The surface covered by this small binder is formed mostly by helices of its target, a putative transcriptional regulator from Bacteroidales. It mixes hydrophobic side chains with charged and polar ones, and the binder lays a β-sheet and a helix across it.

The target sequence is MVELIEDYFKLGKRTKERFELSNRELSRHLYYCLIYAISSLYSNRKMDTGNLSPAERISQDFGQLVLDNYTKEKNVAFYASKLGITAAYLSTIVKQTTGRTCMEIISNMVIMDAKAQLKSTNLPIYQIADSLNFNNVSFFGKYFKRYVGVSPQEYRNSKSDD

The starting binder sequence is MLRVPLRFRDKNGVVNFLFLKIREVERGRYVLVLYVFSSKSGSFFNASSLREAERILDEAAKEAKDEEDQRILRILRSIVKFLREEEEEEQ

Predicted starting complex, target first:
């Protein structure tokens, strides 16, 4: 499987090199296909579960659920329910395996998405807040400042990407 | 929207979980979330820019124990580099 992915990558690189004009869309679509292939490899790959502890498996599943749901769901209870365990147990396991609380992991993904939108788009702050399911821009502003140290607008206006 | 849930063992045998999400919000403009944490060290790092994600993927490729994981991580880094260069050309 990895060799097939490498062959697709080489094809994409050759395509980019050979088609100088109007080449960007073809290269982008080939690279999107590669990303889907890599995602399929790791999502559908039968993980050797003998190599993951039960705690590591719960933390992996939690991280995947957060990636899929963080724009809509910020409550630890939602994730615990999806995993079929209590929020207290999930919190203990995630802290033990990652050194971080569930809320830190969720908020980091929310904040990373917000930062990326602030730097990569001209979207109004309220639209970014809506995209991350904040009830209002004022709450989003407080949330962002709590974790980043500056307001969303101040972050957008800064020259630092971090 | 493109999503990649990877995992790899580092050279100390510790499992690392890598979560990457990319979406194009306008032609040639990308929103990226990269979040990596290890199953035992308690450390993690994240990125919200294509350039930082490129660096993190390059470091992950160096730390991966299995050659197949190294190759996949390098390919993913090269794809992120392509997207970053496209974004810079649109500037």
């Amino acid at each position: 499987m990895v060799e097939l992915i490498e062959d697709y990558f080489k094809l994409g690189k050759r395509t980019k090199e050979r088609f100088e004009l109007s080449n960007r869309e073809l290269s982008r679509h080939l690279y999107y296909c590669l990303i889907y292939a890599i995602s399929s490899l790791y999502s559908n790959r039968k993980m050797d579960t003998g190599n993951l502890s039960p705690a590591e498996r719960i933390s992996q599943d939690f991280g995947q659920l957060v990636l899929d749901n963080y724009t809509k769901e910020k409550n630890v209870a939602f994730y615990a329910s999806k995993l079929g365990i209590t929020a207290a147990y999930l919190s203990t396991i995630v802290k033990q395996t990652t050194g971080r609380t569930c809320m830190e992991i969720i908020s980091n993904m929310v904040i990373m998405d917000a930062k990326a939108q602030l730097k990569s788009t001209n979207l109004p702050i309220y639209q970014i807040a809506d995209s991350l399911n904040f009830n209002n821009v004022s709450f989003f502003g407080k949330y962002f400042k709590r974790y980043v140290g500056v307001s969303p607008q101040e972050y957008r206006n800064s020259k630092s990407d971090d | 929207m493109l999503r990649v849930p990877l995992r790899f063992r580092d050279k100390n045998g510790v499992v690392n979980f890598l979560f990457l999400k990319i979406r194009e919000v306008e032609r040639g403009r990308y929103v990226l979330v990269l979040y990596v944490f290890s199953s035992k060290s308690g450390s993690f790092f994240n990125a919200s820019s294509l350039r930082e994600a490129e660096r993190i993927l390059d470091e992950a490729a160096k730390e991966a124990k299995d050659e197949e994981d190294q190759r996949i991580l390098r390919i993913l880094r090269s794809i992120v580099k392509f997207l970053r260069e496209e974004e810079e050309e649109e500037q």

All structures and binding effects described here come from computation, not from experiment. Every substitution is in the binder, and each mutant is built on and compared with the reference, the best design up to that point.

The first mutant is S38->P, on the third strand, where the serine makes no consistent contact with the target. The predicted effect on binding is neutral. The proline rests against target T98, which apparently adds little, and the starting design remains the reference.

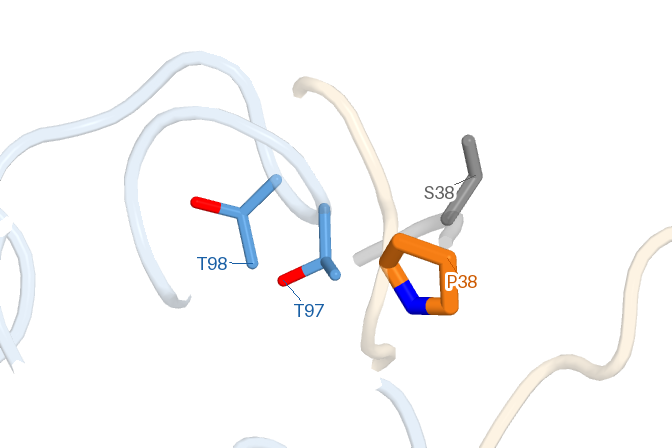
S38->P beside target T97 and T98, with the old side chain gray, the new one orange and target residues blue. These views use one predicted model apiece and draw its polar contacts as dashes; only those that persist from model to model count as bonds in the text.

In E26->Q/F44->H/I79->L, the original E26 has no lasting target contact, F44 on the fourth strand lies against target R100, and I79 on the second helix meets target Y31, L34 and I35. Where these substitutions are made, predicted affinity climbs, and the mutant becomes the reference. Q26 grazes target T121, L79 sits on target I35, and H44 both packs against R100 and hydrogen-bonds to it. A ring that can also accept a hydrogen bond plausibly suits arginine, but none of the substitutions can be credited separately.

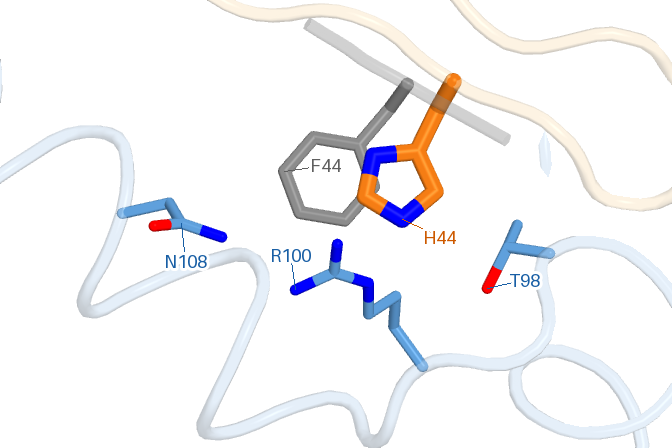
F44->H with target T98, R100 and N108.

F17->V alters a second-strand residue that covers target L52 and Q60. The modelled result is a loss of binding relative to the reference. Valine still touches Q60 but no longer reaches L52, suggesting that a large side chain is needed to span this patch.

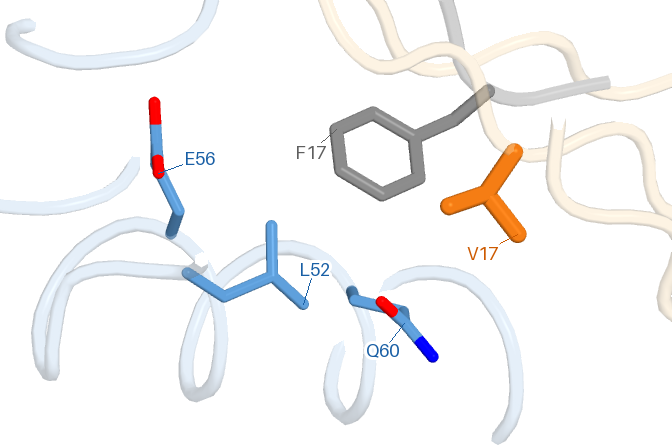
F17->V with target L52, E56 and Q60.

Next comes Q26->W/Y30->E/L32->V. In the reference, Q26 brushes target T121, Y30 hydrogen-bonds to target R28, and L32 lightly touches target M112 and A116. The mutant's computed hold on the target is looser. W26 packs against T121 and E30 bonds to target Y32, while V32 loses touch with the target. Salt bridges from binder E24 and R27 to target R28 and E25 also disappear. Disruption of this charged cluster may be responsible, though the individual effects cannot be separated.

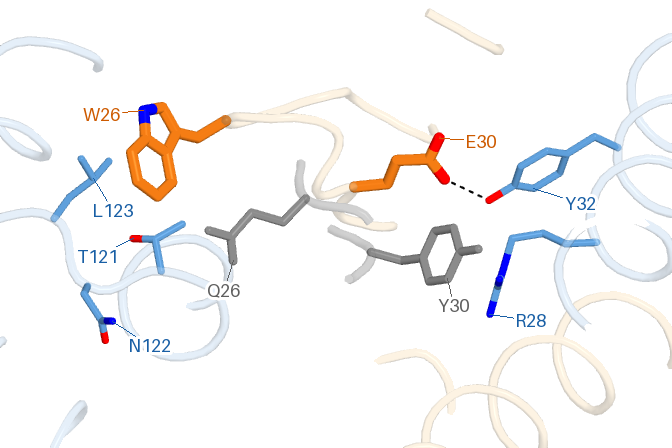
Y30->E and Q26->W with target R28, Y32, T121, N122 and L123.

P5->S replaces a first-strand proline that leans on target Q64. The prediction: a better binder, which becomes the reference. Serine hydrogen-bonds to Q64, and nearby binder L2 and R3 gain packing against target S39 and D68. The hydroxyl probably suits the glutamine amide better than a nonpolar ring does, and removing proline may also let the strand settle more easily.

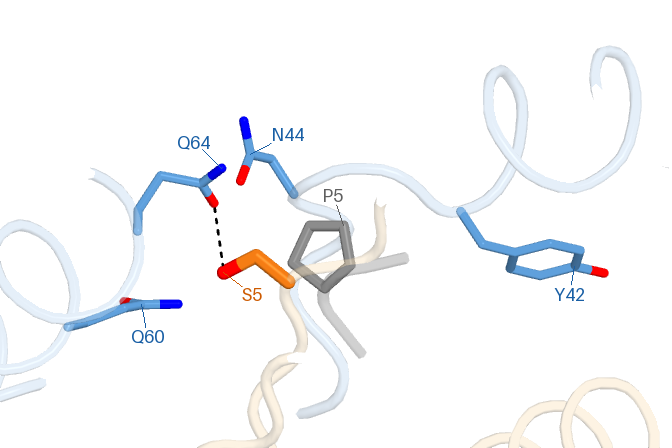
P5->S with target Y42, N44, Q60 and Q64.

L79->V shortens a helix residue that now contacts target I35 and I38. Its computed effect on binding is neutral. Valine keeps only the I35 contact, so the position seems to tolerate a smaller aliphatic group. The reference retains leucine.

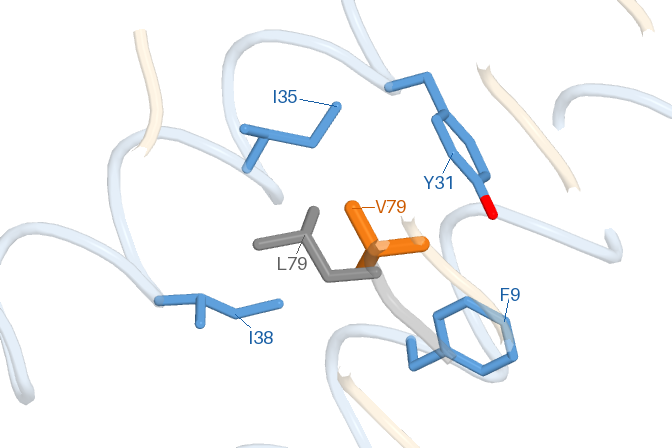
L79->V with target F9, Y31, I35 and I38.

R7->F changes a first-strand arginine that forms a salt bridge with target D48 and lies against L52 in the same target loop. With this substitution, predicted affinity rises, and the mutant is the new reference. Phenylalanine packs against target N51 and L52, while binder R9 gains a hydrogen bond to the backbone of N51. Covering the loop with a rigid nonpolar ring is evidently worth more here than the salt bridge, perhaps because water competes for exposed charges.

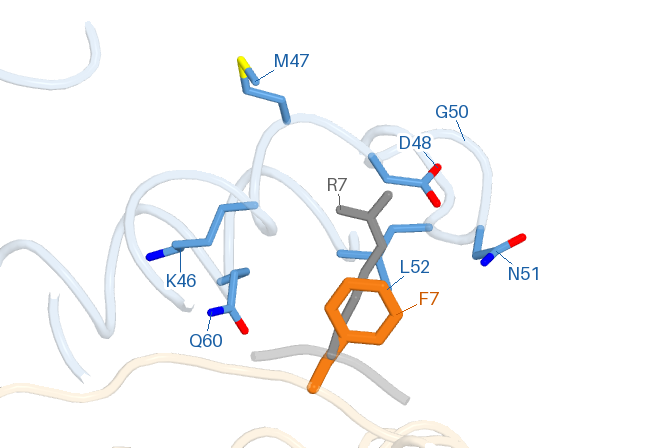
R7->F with target loop residues including D48, N51 and L52.

In S78->E, the original serine on the second helix contacts target F9. The modelled result is parity with the reference, which stands. Glutamate also lies against F9, and its charge finds no partner on the target, which may explain why nothing is gained.

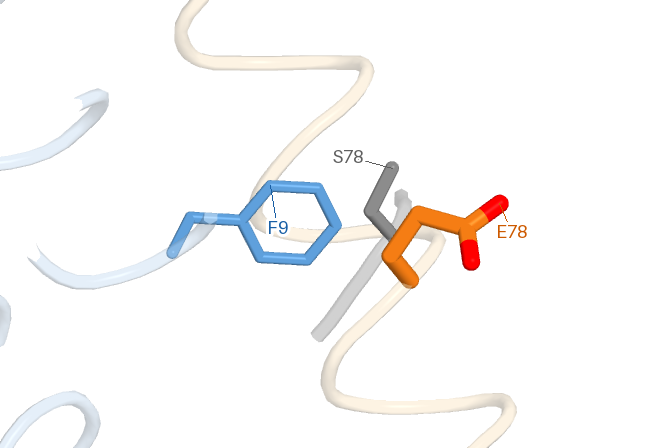
S78->E with target F9.

V15->T/Y35->M/S38->P involves two strands. V15 contacts target L52 and E56, and S38 skims target T97 and T98. Y35 lies across target I105, N108, M109 and M112 and hydrogen-bonds to N108. The mutant's predicted grip is neither firmer nor looser, so it is not kept. T15 exchanges the L52 contact for a hydrogen bond to E56, M35 preserves the tyrosine's packing without its hydrogen bond, and P38 stays marginal. Either each change is mild or their effects cancel.

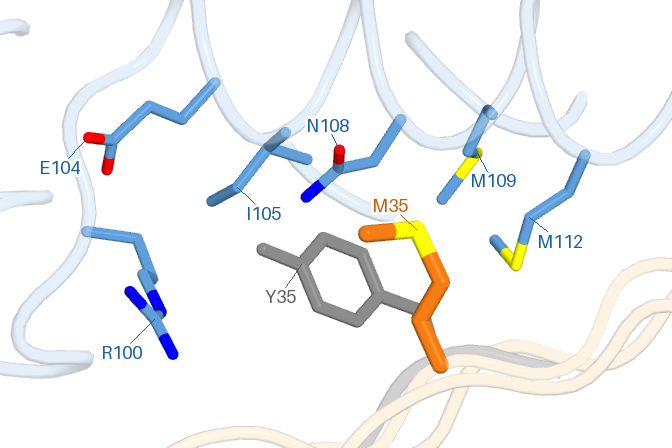
Y35->M with target residues including I105, N108, M109 and M112.

F37->N replaces a third-strand ring that rests on target T98 and I105. The prediction: a much worse binder. Asparagine hydrogen-bonds to target R100 and the backbone of T98, but the ring's packing is gone, and binder F17 shifts from target E56 and Q60 toward I105. The likely lesson is that new hydrogen bonds cannot replace a large hydrophobic group that fills this site and supports its neighbors.

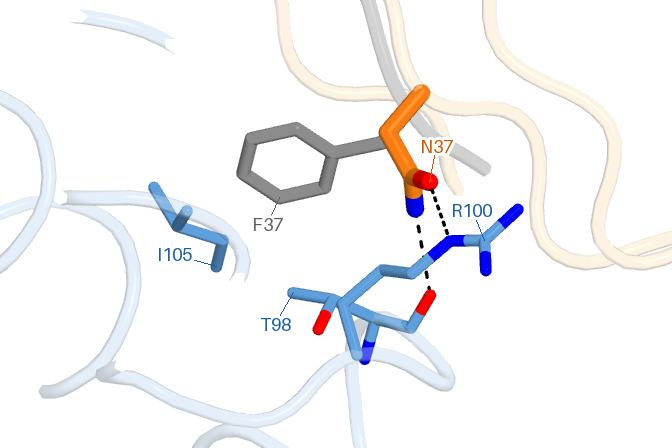
F37->N with target T98, R100 and I105.

I75->L concerns a helix residue lying against target V2, I5 and E6. The expected effect on binding is neutral, and isoleucine stays. Leucine keeps I5 and otherwise turns to target F9 and I38, apparently trading one greasy fit for an equivalent one.

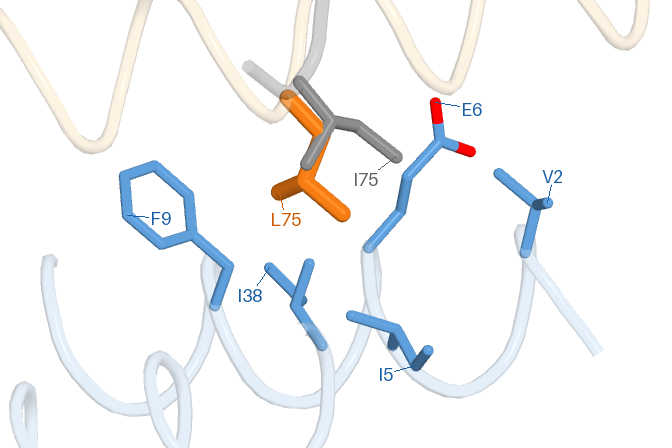
I75->L with target V2, I5, E6, F9 and I38.

R23->Q removes the charge from a second-strand residue that forms a salt bridge with target D113. Where this substitution is made, modelled affinity slips. Glutamine makes no stable target contact, and although binder K21 takes up a salt bridge with D113, packing by binder V15, F17 and F19 thins. Unlike the arginine formerly at position 7, this one seems to help hold its strand in place.

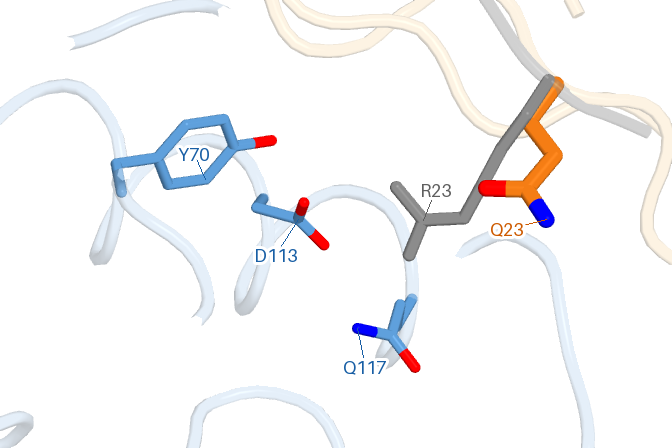
R23->Q with target Y70, D113 and Q117.

In V4->I/Y35->Q/S48->W, the original V4 contacts target Y42, Y35 covers the target patch from I105 to M112, and loop residue S48 touches target M112 and A116. Computed binding is on a par with the reference, which is retained. I4 keeps Y42, while Q35 bonds to the backbone of I105 and packs on M109 and M112. W48 extends to target K115, K119 and D161, bonding to the last one's backbone. This wider footprint brings no net benefit, possibly because it is offset by losing the tyrosine.

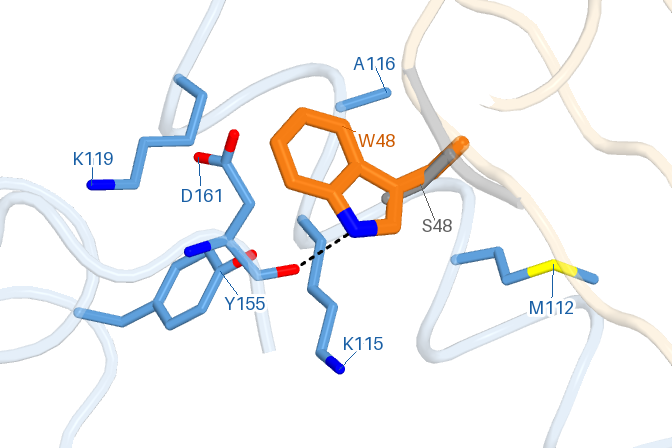
S48->W with target M112, K115, A116, K119, Y155 and D161.

L34->D alters a third-strand leucine that only grazes target M112. Judged against the reference, the mutant's predicted hold is looser. Aspartate grazes M112 too, so the contacts do not explain the loss. Because side chains alternate along a strand, and binder V33 and Y35 face the target, position 34 probably points into the binder's core, where a charge would be costly.

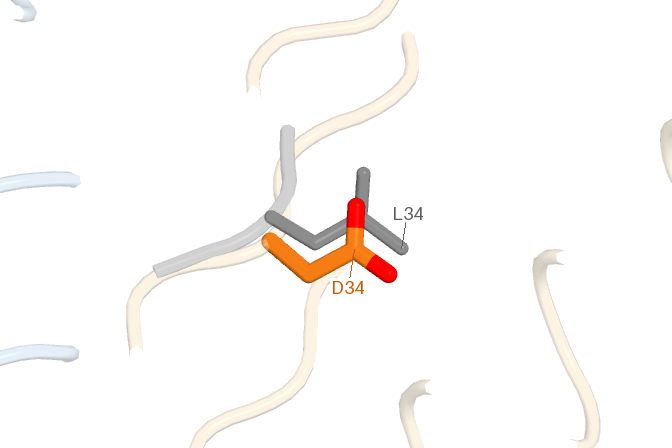
L34->D, with no target residue near enough to be drawn.

R9->H changes the first-strand arginine that hydrogen-bonds to the backbone of target N51. The prediction: no change in binding, and the reference stands. Histidine hardly reaches N51, so that bond appears dispensable, although a new salt bridge between binder E85 and target K16 could mask a cost.

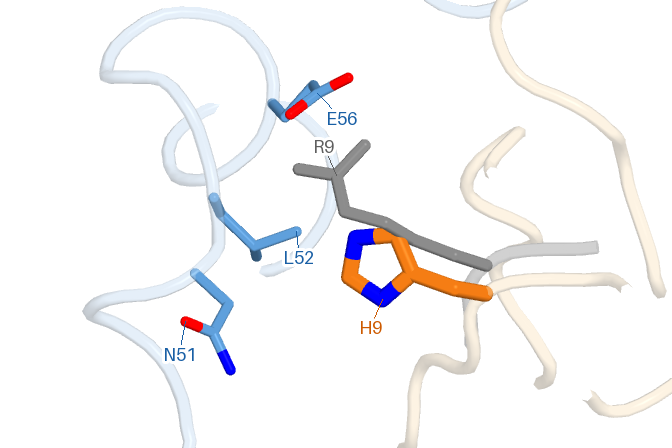
R9->H with target N51, L52 and E56.

E86->D shortens an acidic residue late in the second helix, which has only slight contact with target K16. The modelled effect is neutral, and glutamate is kept. Aspartate forms salt bridges with target R24 and R28, but binder E24 loses its own bridge to R28. The charge pairing seems to be redistributed without being improved.

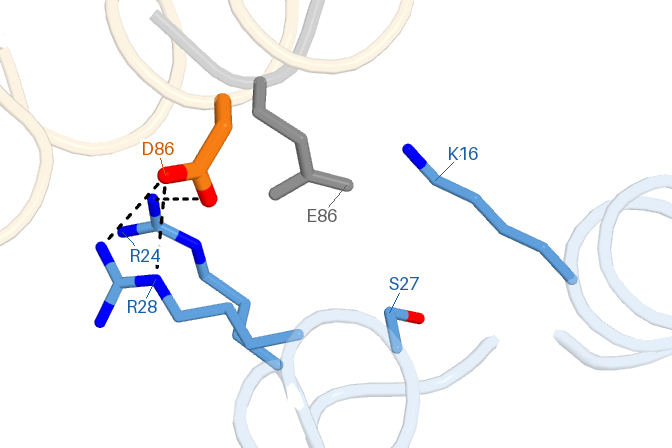
E86->D with target K16, R24, S27 and R28.

L32->I replaces the third-strand leucine that brushes target M112 and A116. Predicted affinity is preserved, and the reference is unchanged. Isoleucine makes the same faint contacts, as might be expected of a similar side chain directed mostly away from the target.

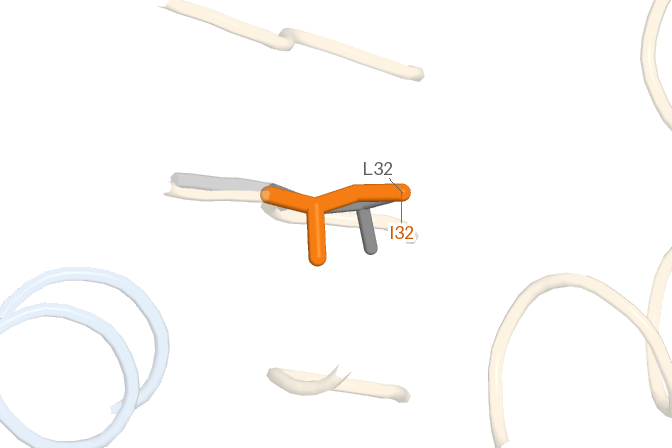
L32->I, with no target residue near enough to be drawn.

The best design overall is therefore the R7->F mutant, which carries P5->S/R7->F/E26->Q/F44->H/I79->L relative to the start. It is predicted to bind far better than the starting design, and its interface is modelled with confidence.

Its sequence is MLRVSLFFRDKNGVVNFLFLKIREVQRGRYVLVLYVFSSKSGSHFNASSLREAERILDEAAKEAKDEEDQRILRILRSLVKFLREEEEEEQ

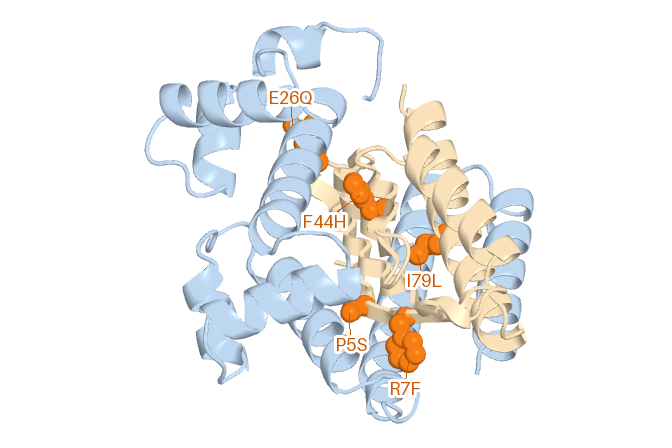
The final complex, with the target pale blue, the binder pale orange and the side chains that differ from the start shown as orange spheres.

Against this target, the predictions favor a sheet bearing large hydrophobic side chains: binder F37 on target T98 and I105, F17 beside target E56 and Q60, and F7 on target N51 and L52. They also favor polar groups with specific partners, namely binder S5 at target Q64 and R23 at target D113. Binder H44 at target R100 fits this pattern, although it is only tested in combination.

On the second helix, positions 75 and 79 accept the aliphatic alternatives tried, and position 35 on the sheet tolerates methionine or glutamine alongside other substitutions. Extra contacts at positions 38, 48 and 86 bring no predicted gain. The changes to avoid are replacing the rings at 17 and 37 with small side chains, neutralizing R23, and putting a charge at position 34, which is probably buried within the binder.